A nanobody against a DUF2141 protein from Rhodovibrio salinarum

A tryptophan on a surface loop, flanked by charged and polar neighbours, marked the site that this nanobody approached on the DUF2141 domain-containing protein of Rhodovibrio salinarum. All structures and binding outcomes here were computed by prediction, and none was measured.

The target sequence was: MVAALAGPAHASDLAVRVTGVRGGDGTIHVAFWRGTDGFRDWTRTAREGTTPARDGAVEITFRDLDAGRYAIIAYHDEDGDGELDRFFGMMPTEAWGLSNDPEISGPPDFDPAAFELPAAAPVIEVPLNY

The starting nanobody was: QVQLQESGGGLVQAGGSLRLSCAVSGIAVSRFIMYWYRQAPGKQRELVAIITTGGKTDYADSAKGRFTISRDNTKNTVYLQMDNLKPEDTAVYYCNARLVFTGYWGQGTQVTVSS

Computed backbone of the complex, before any changes:
């Protein structure tokens, strides 16, 4: 007879490893959205966290995440250290990354970036694009 | 919800000054790269000034030395100080806030510079 698992209320922890970080200036931001409704609306994030940037990679652990379907946007706020010519005459952007690292040509959709929690692994990688 | 409200426009004589304000609600202004754009009748909208999250600023050539963008995080407001105004500065001025893939626009404020 297989006993039913009686776990906690579907909460889980997840480390987000942001990779491809260029330079140690500024801050790495990570945000989660739960479900497609409100995706990319920064007033409707499920969770957010920050850590100082370090060349290469940084990690932020999020605890007690409800079970469900999520997407992550990470970005590098370089604290105004960018090239001036990139700011004028071009659309300046923060370096960014998405869960699952999907190919995009405009603002991303939720589904290609989506993953389930609890995750199979305790860490998800999110590579930045500069 | 995020809202941007411009104010401070009006009619001013050439050589005069105006200060535009962009009050932001819903999210901290310090999280955005903030922009001022302007659009004159019959012309394309053009970027005038930018302030990054870290406070670095840049300007269109037409605005350098005359316009100053600034930010007050405690009032959640961005400003555009416009000095030595010229008739060619006549336009609707818009503030714009961007965070990664997401942007917000204000409704605009009219600036009219008479000769």
């Amino acid at each position: 007879m297989v006993a039913a698992l009686a776990g906690p209320a579907h909460a889980s922890d997840l480390a987000v490893r942001v990779t491809g970080v260029r330079g140690g200036d500024g801050t790495i931001h990570v945000a989660f959205w739960r479900g497609t409704d409100g995706f990319r609306d920064w007033t409707r994030t499920a969770r957010e966290g920050t850590t100082p940037a370090r060349d290469g990679a940084v990690e932020i652990t999020f605890r007690d995440l409800d079970a469900g379907r999520y997407a992550i946007i990470a970005y590098h706020d370089e604290d105004g250290d960018g090239e001036l010519d990139r700011f004028f005459g071009m659309m300046p952007t923060e370096a960014w990354g998405l869960s699952n690292d999907p190919e995009i040509s405009g603002p991303p959709d939720f589904d290609p970036a989506a993953f389930e929690l609890p995750a199979a692994a305790p860490v998800i990688e999110v590579p930045l694009n500069y | 919800q995020v809202q941007l409200q411009e104010s401070g426009g009006g009619l001013v004589q050439a050589g005069g000054s105006l200060r535009l304000s962009c009050a932001v609600s819903g999210i901290a202004v310090s999280r955005f790269i903030m922009y001022w754009y302007r659009q004159a009748p019959g012309k394309q909208r053009e970027l005038v000034a930018i302030i990054t999250t870290g406070g670095k600023t840049d300007y269109a050539d037409s605005a350098k030395g005359r316009f100053t963008i600034s930010r007050d995080n405690t009032k959640n407001t961005v400003y555009l100080q416009m000095d030595n105004l010229k008739p060619e500065d006549t336009a609707v001025y818009y503030c714009n806030a961007r965070l990664v893939f997401t942007g917000y626009w204000g409704q605009g404020t009219q600036v009219t510079v008479s000769s």

Numbering runs sequentially along each chain, without an antibody scheme. The tryptophan was the target's Trp42, and the binder's Ile27 and Leu99 rested against it. The binder's CDR3 also reached hydrophobic residues on the nearby strands, while CDR1 and CDR2 met the target around Pro92 and an acidic stretch beginning at Asp77. Each variant carried replacements in the binder and was compared with the reference, the best design up to that point.

The first variant combined T52N in CDR2 with F101W in CDR3, and it was predicted to bind far worse. Thr52 had lain against the target's Gly80 and Phe87, and Phe101 among its Arg40, Ile73, Trp96, Ile104 and Pro108. The variant could not be placed reliably on the target. The indole may have been too large, or the asparagine too polar, but the pair could not be separated.

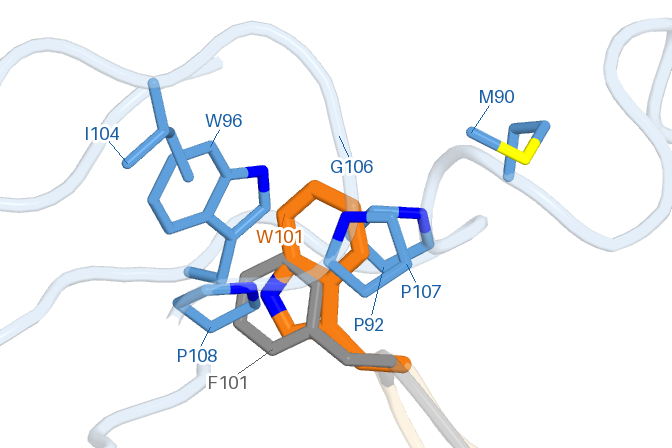
F101W near the target's Trp96, Ile104 and Pro108, with the old side chain gray, the new one orange and target residues blue. Dashes in these pictures mark polar contacts in a single prediction; the text counts only contacts that most of the models share.

With F101D alone, predicted affinity fell sharply, and no dependable binding mode emerged. Aspartate put a short, charged side chain where the ring had met mostly hydrophobic partners. Even with the target's Arg40 nearby, shedding water there was presumably costly.

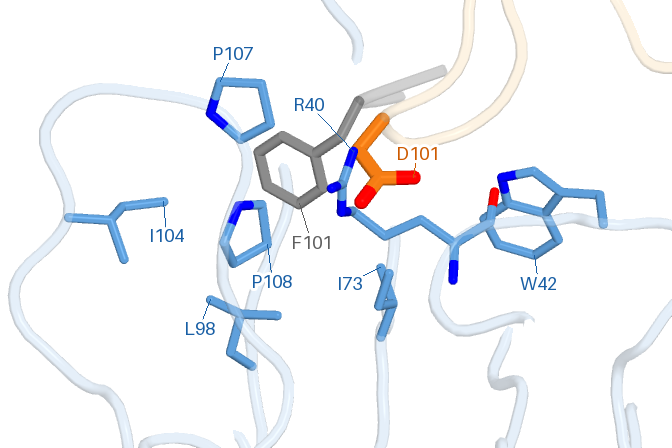
F101D laid onto the earlier design's pose, near the target's Arg40, Ile73 and Ile104.

Relative to the reference, F101N made a much poorer binder in the model. Its placement was again uncertain. Since a neutral amide did not rescue the position, the trouble probably went beyond charge to the loss of a broad nonpolar surface against the target's Ile73 and Trp96.

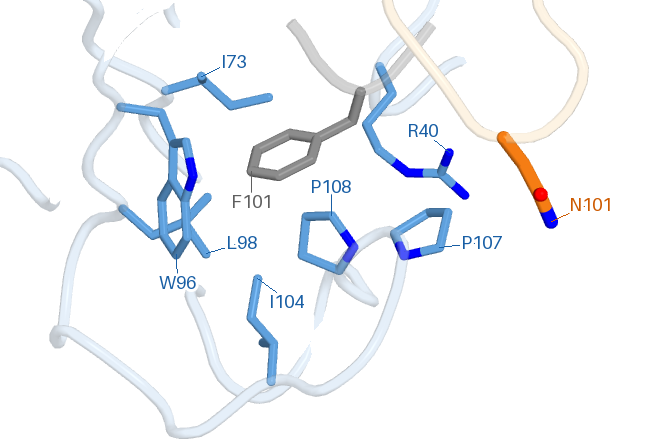
F101N laid onto the earlier design's pose, near the target's Ile73, Trp96 and Pro108.

The CDR3 variant R98H with T102L came out as strongly affinity-lowering in the prediction. Arg98 had only grazed the target's Met91, whereas Thr102 had hydrogen-bonded to the backbone of its Arg40. Leucine has no hydroxyl to offer, which is a possible cause, but without a trustworthy complex neither replacement could be singled out.

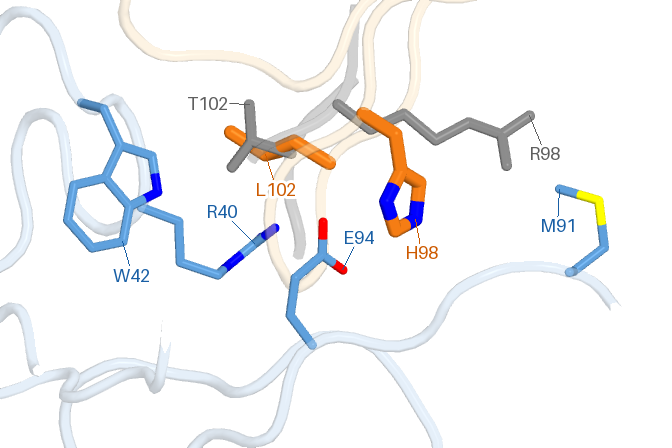
R98H and T102L with the target's Arg40, Trp42 and Met91.

As for R31H in CDR1, it was predicted to bind worse. Arg31 had formed a salt bridge with the target's Glu48, and the histidine variant settled into no clear orientation. Histidine is shorter and mostly uncharged at neutral pH, so it was likely a poor partner for that carboxylate.

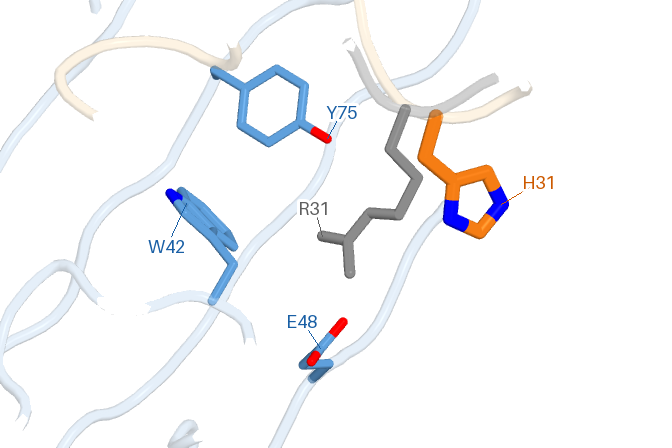
R31H with the target's Trp42, Glu48 and Tyr75.

When R98W and L99Y went into CDR3 together, computed affinity dropped steeply. Leu99 had fitted against the target's Trp42 and Tyr75, and Arg98 had brushed its Met91. Adjacent large rings may have crowded the loop, though the modelled complex was too uncertain to show this.

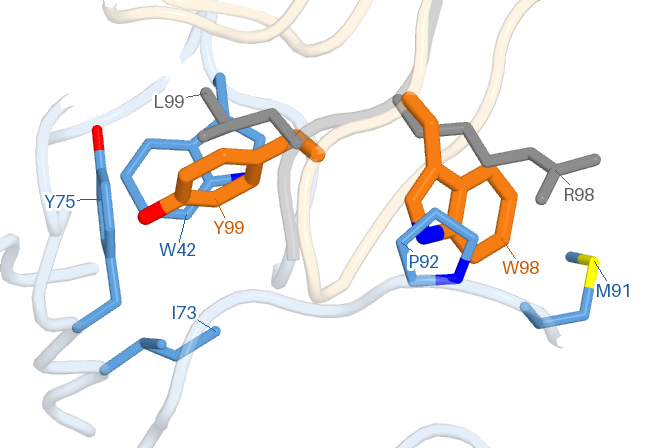
R98W and L99Y laid onto the earlier design's pose, near the target's Trp42, Tyr75 and Met91.

Against the reference, V100I with T102I gave a far weaker predicted binder. Val100 had touched the target's Tyr75, and Thr102 had bonded to the Arg40 backbone. Isoleucine kept the branching of both but added bulk and removed the hydroxyl. No reliable arrangement was found, and either change could have been responsible.

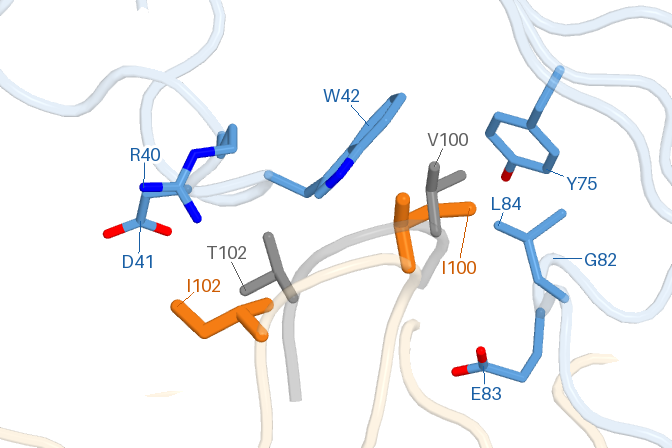
V100I and T102I with the target's Arg40, Trp42 and Tyr75.

Variant F101M was predicted to lower affinity, though less severely than aspartate or asparagine had. It too lacked a convincing placement. Methionine is hydrophobic but slender and flexible, so the target's pocket around Ile73, Trp96 and Pro108 seemed to reward the shape of the phenyl ring as well as its greasiness.

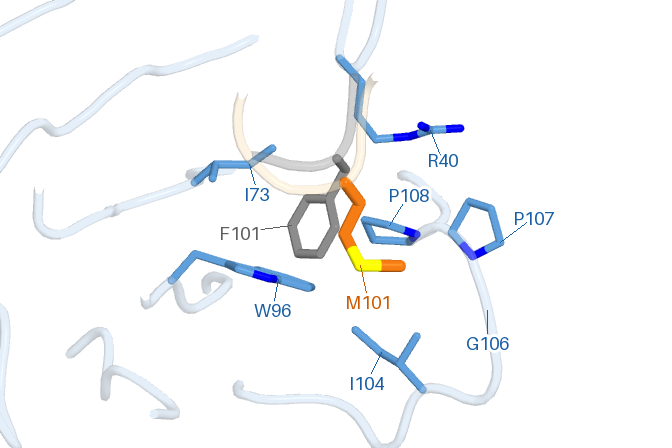
F101M with the target's Ile73, Trp96 and Pro108.

For Y35I in CDR1 with R98Y in CDR3, the prediction was far better binding. Ile35 gave up the tyrosine's hydrogen bond to the backbone of the target's Pro92 but still leaned on that proline. Tyr98 lay against both Met91 and Pro92, where arginine had made only glancing contact. Elsewhere, the binder's Phe32 took over from Ile27 against the target's Trp42, Ile50 took over from Lys56 against Leu84, and Ile33 reached Glu83. An aromatic face suits methionine and proline, and the smaller residue at 35 may have made room for it, but the gain belonged to the pair. This variant became the reference.

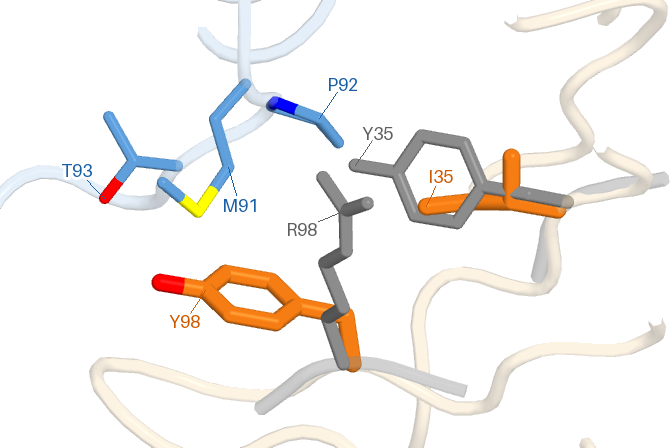
Y35I and R98Y with the target's Met91, Pro92 and Thr93.

Putting V100S into this reference reduced predicted affinity greatly. Val100 had been resting against the target's Tyr75 and Glu94, and with serine the complex was no longer well defined. A small hydroxyl group probably could not replace the valine's methyl groups against the ring.

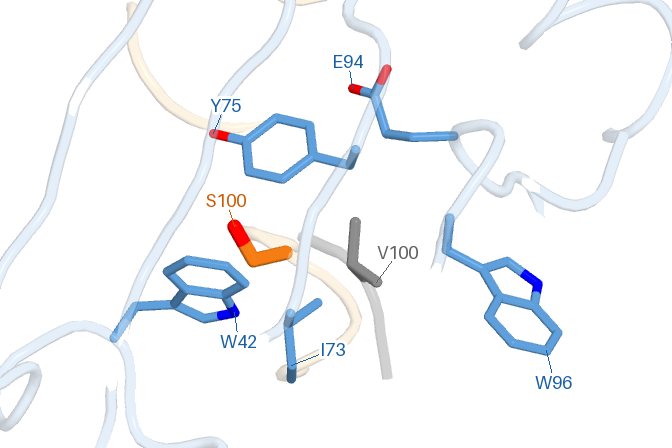
V100S laid onto the earlier design's pose, near the target's Tyr75, Glu94 and Trp96.

Compared with the reference, I35W with G54N in CDR2 made a much poorer predicted binder. Gly54 had just reached the target's Asp79, and Asn54 now lay against it and hydrogen-bonded to its backbone. Trp35, however, held no consistent contact where isoleucine had met Pro92, and the binder's Ile33 and Tyr98 lost the target's Glu83 and Met91. The indole may have disrupted this patch, although it was not tested alone.

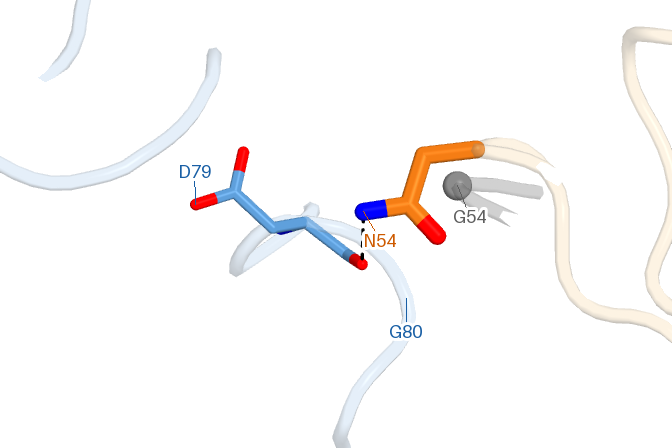
G54N with the target's Asp79 and Gly80.

Variant I33V in CDR1 was predicted to preserve affinity. Ile33 had contacted the target's Glu83 and Pro92, while the shorter valine only skimmed Glu94. The binder's Lys56 meanwhile shifted from the target's Gly80 to Asp81. The contacts did not clearly explain why the trimming cost so little, and the reference kept isoleucine.

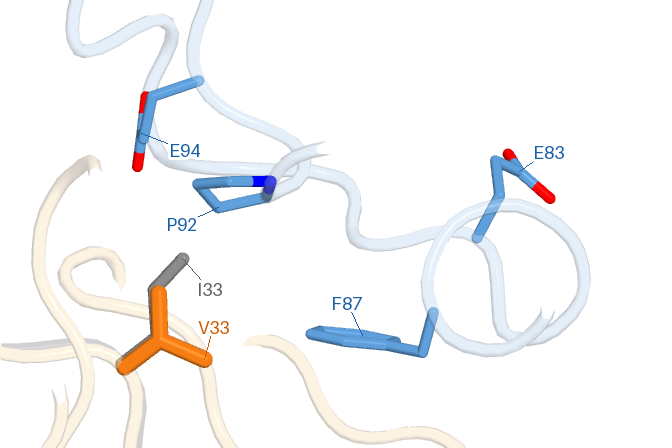
I33V with the target's Glu83, Pro92 and Glu94.

The verdict on V100R was much weaker predicted binding, with no credible placement. The target's Glu94 might have offered arginine a partner, but the long, charged chain apparently could not substitute for a compact one beside Tyr75. With the serine result, this suggested that both size and hydrophobicity mattered.

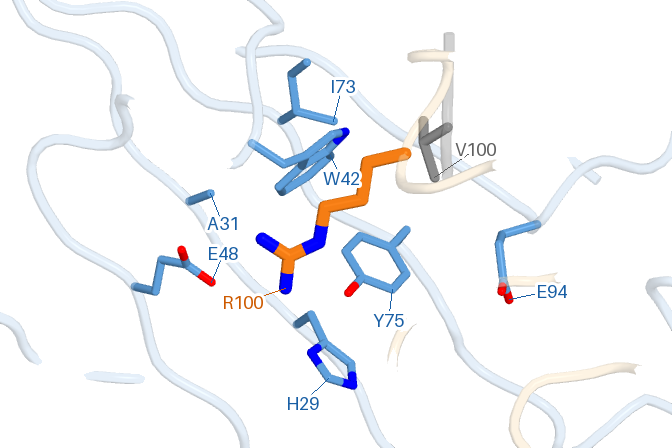
V100R laid onto the earlier design's pose, near the target's Trp42, Tyr75 and Glu94.

With I33L in the binder, predicted affinity rose. Leucine met the same target residues as isoleucine, Glu83 and Pro92, so the list of partners did not explain the gain. Farther off, the binder's Phe101 picked up the target's Phe88, and its Leu47 left Phe87. Moving the branch point outward may have let the surfaces settle together differently. I33L was carried forward into the reference.

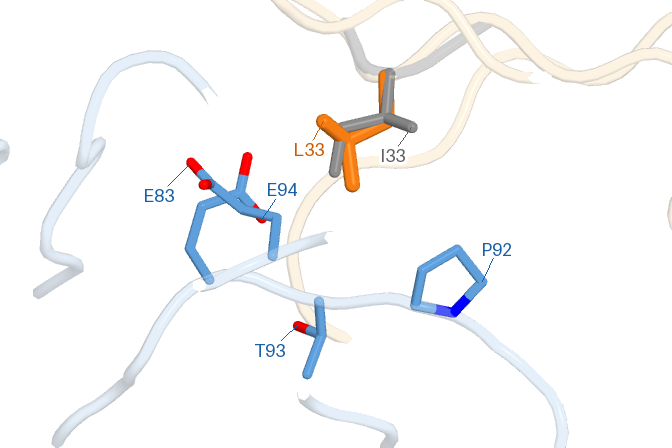
I33L with the target's Glu83, Pro92 and Thr93.

Relative to that reference, L33I with Y104Q in CDR3 was a far poorer binder in the model. Leu33 had touched the target's Glu83 and Pro92, and Tyr104 had hydrogen-bonded to its Asp41 and the backbone of Trp42. The variant had no secure binding mode. Because L33I merely restored the previous reference, which had been well placed, that loss pointed to Y104Q. Glutamine can form hydrogen bonds but lacks the tyrosine's reach and rigidity.

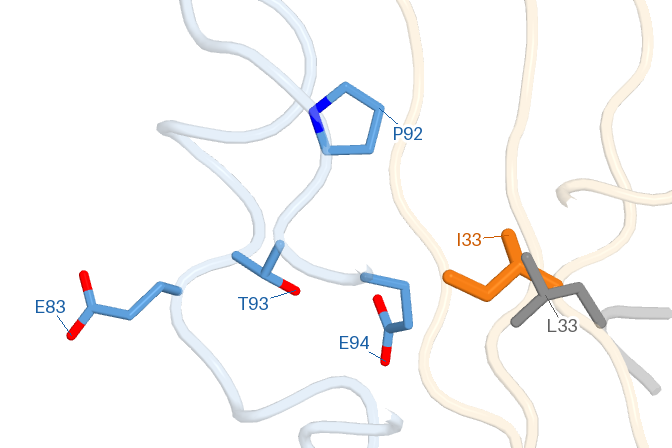
L33I with the target's Glu83, Pro92 and Glu94.

Variant G103S in CDR3 came out as affinity-preserving in the prediction. Glycine had made no lasting contact, and serine just brushed the target's Met91, while the binder's Tyr98 lost Pro92. The position seemed to tolerate a small side chain without profiting from it, and the reference stayed unchanged.

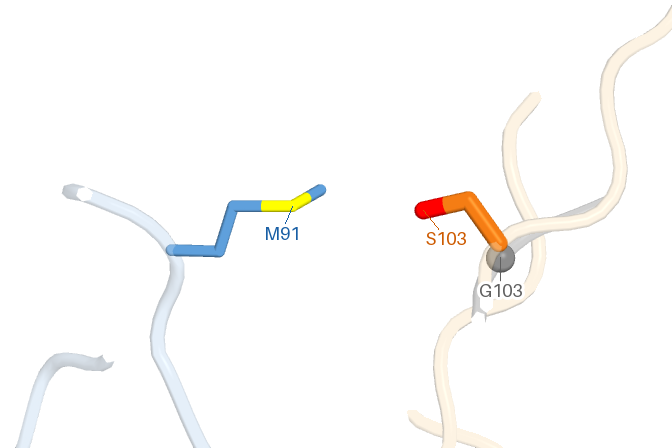
G103S with the target's Met91.

In the case of K56E in CDR2 with F101Y, binding was predicted to be far worse. Lys56 had lain along the target's Gly80 and Leu84 and formed a salt bridge with Asp81, whereas Glu56 put a like charge against that aspartate. Tyr101 made a backbone hydrogen bond to the target's Arg40 and kept Trp96, Pro107 and Pro108, but lost Ile73, Phe88, Leu98 and Ile104 while meeting Pro92 and Gly106. The binder's Leu33 and Ile35 also slid from Pro92 to Phe87. Charge repulsion and a poorly accommodated hydroxyl were both plausible causes.

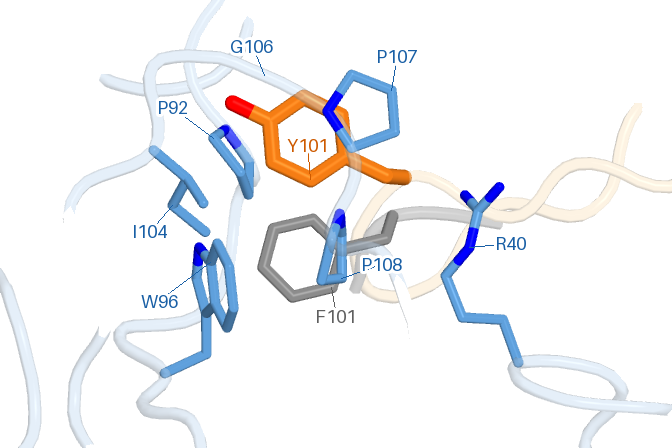
F101Y with the target's Arg40, Trp96, Pro107 and Pro108.

When I50L in CDR2 and Y98R were introduced, predicted affinity fell a long way. Leu50 touched the target's Phe87 instead of Leu84 and Pro92, and Arg98 only grazed Pro92 where tyrosine had covered it and Met91. The binder's Phe32, Leu33 and Ile35 also lost the target's Trp42, Glu83 and Pro92, respectively. This was consistent with a useful ring at 98, but the change at 50 could equally have shifted the interface.

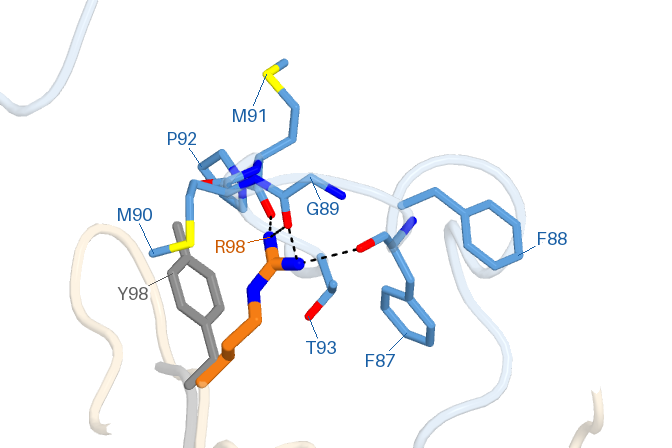
Y98R with the target's Phe87, Met91 and Pro92.

The best design overall carried I33L, Y35I and R98Y. It was predicted to bind far better than the start, with a confidently modelled interface.

Its sequence was: QVQLQESGGGLVQAGGSLRLSCAVSGIAVSRFLMIWYRQAPGKQRELVAIITTGGKTDYADSAKGRFTISRDNTKNTVYLQMDNLKPEDTAVYYCNAYLVFTGYWGQGTQVTVSS

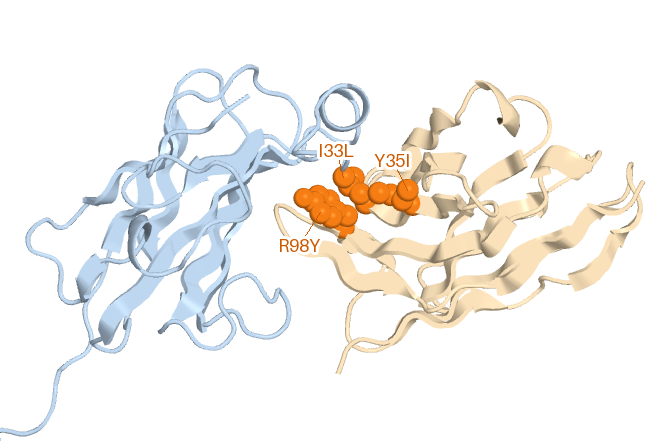
The final complex, with the target pale blue, the binder pale orange and the side chains that differ from the start as orange spheres.

The predictions favored a hydrophobic centre with well-matched polar contacts around it. In CDR3, they favored phenylalanine at 101 for the pocket lined by the target's Ile73, Trp96, Leu98 and Pro108, and compact valine at 100 against its Tyr75. Around the target's Met91 and Pro92, they favored the binder's Leu33 and the combination of Ile35 with Tyr98, alongside Ile50. The target's Trp42 was covered by the binder's Phe32 and Leu99. At the edges, the best design kept Arg31 and Lys56 opposite the target's Glu48 and Asp81, Thr53 bonded to its Asp77, and Thr102 and Tyr104 bonded to the loop from Arg40 to Trp42.

The predictions disfavored polar or charged residues at 100 and 101, methionine at 101, histidine at 31 and glutamine at 104. Larger rings at 35, 99 or 101, aliphatic residues at 102 and an acid at 56 also fared badly, though only in pairs, so those warnings were less certain.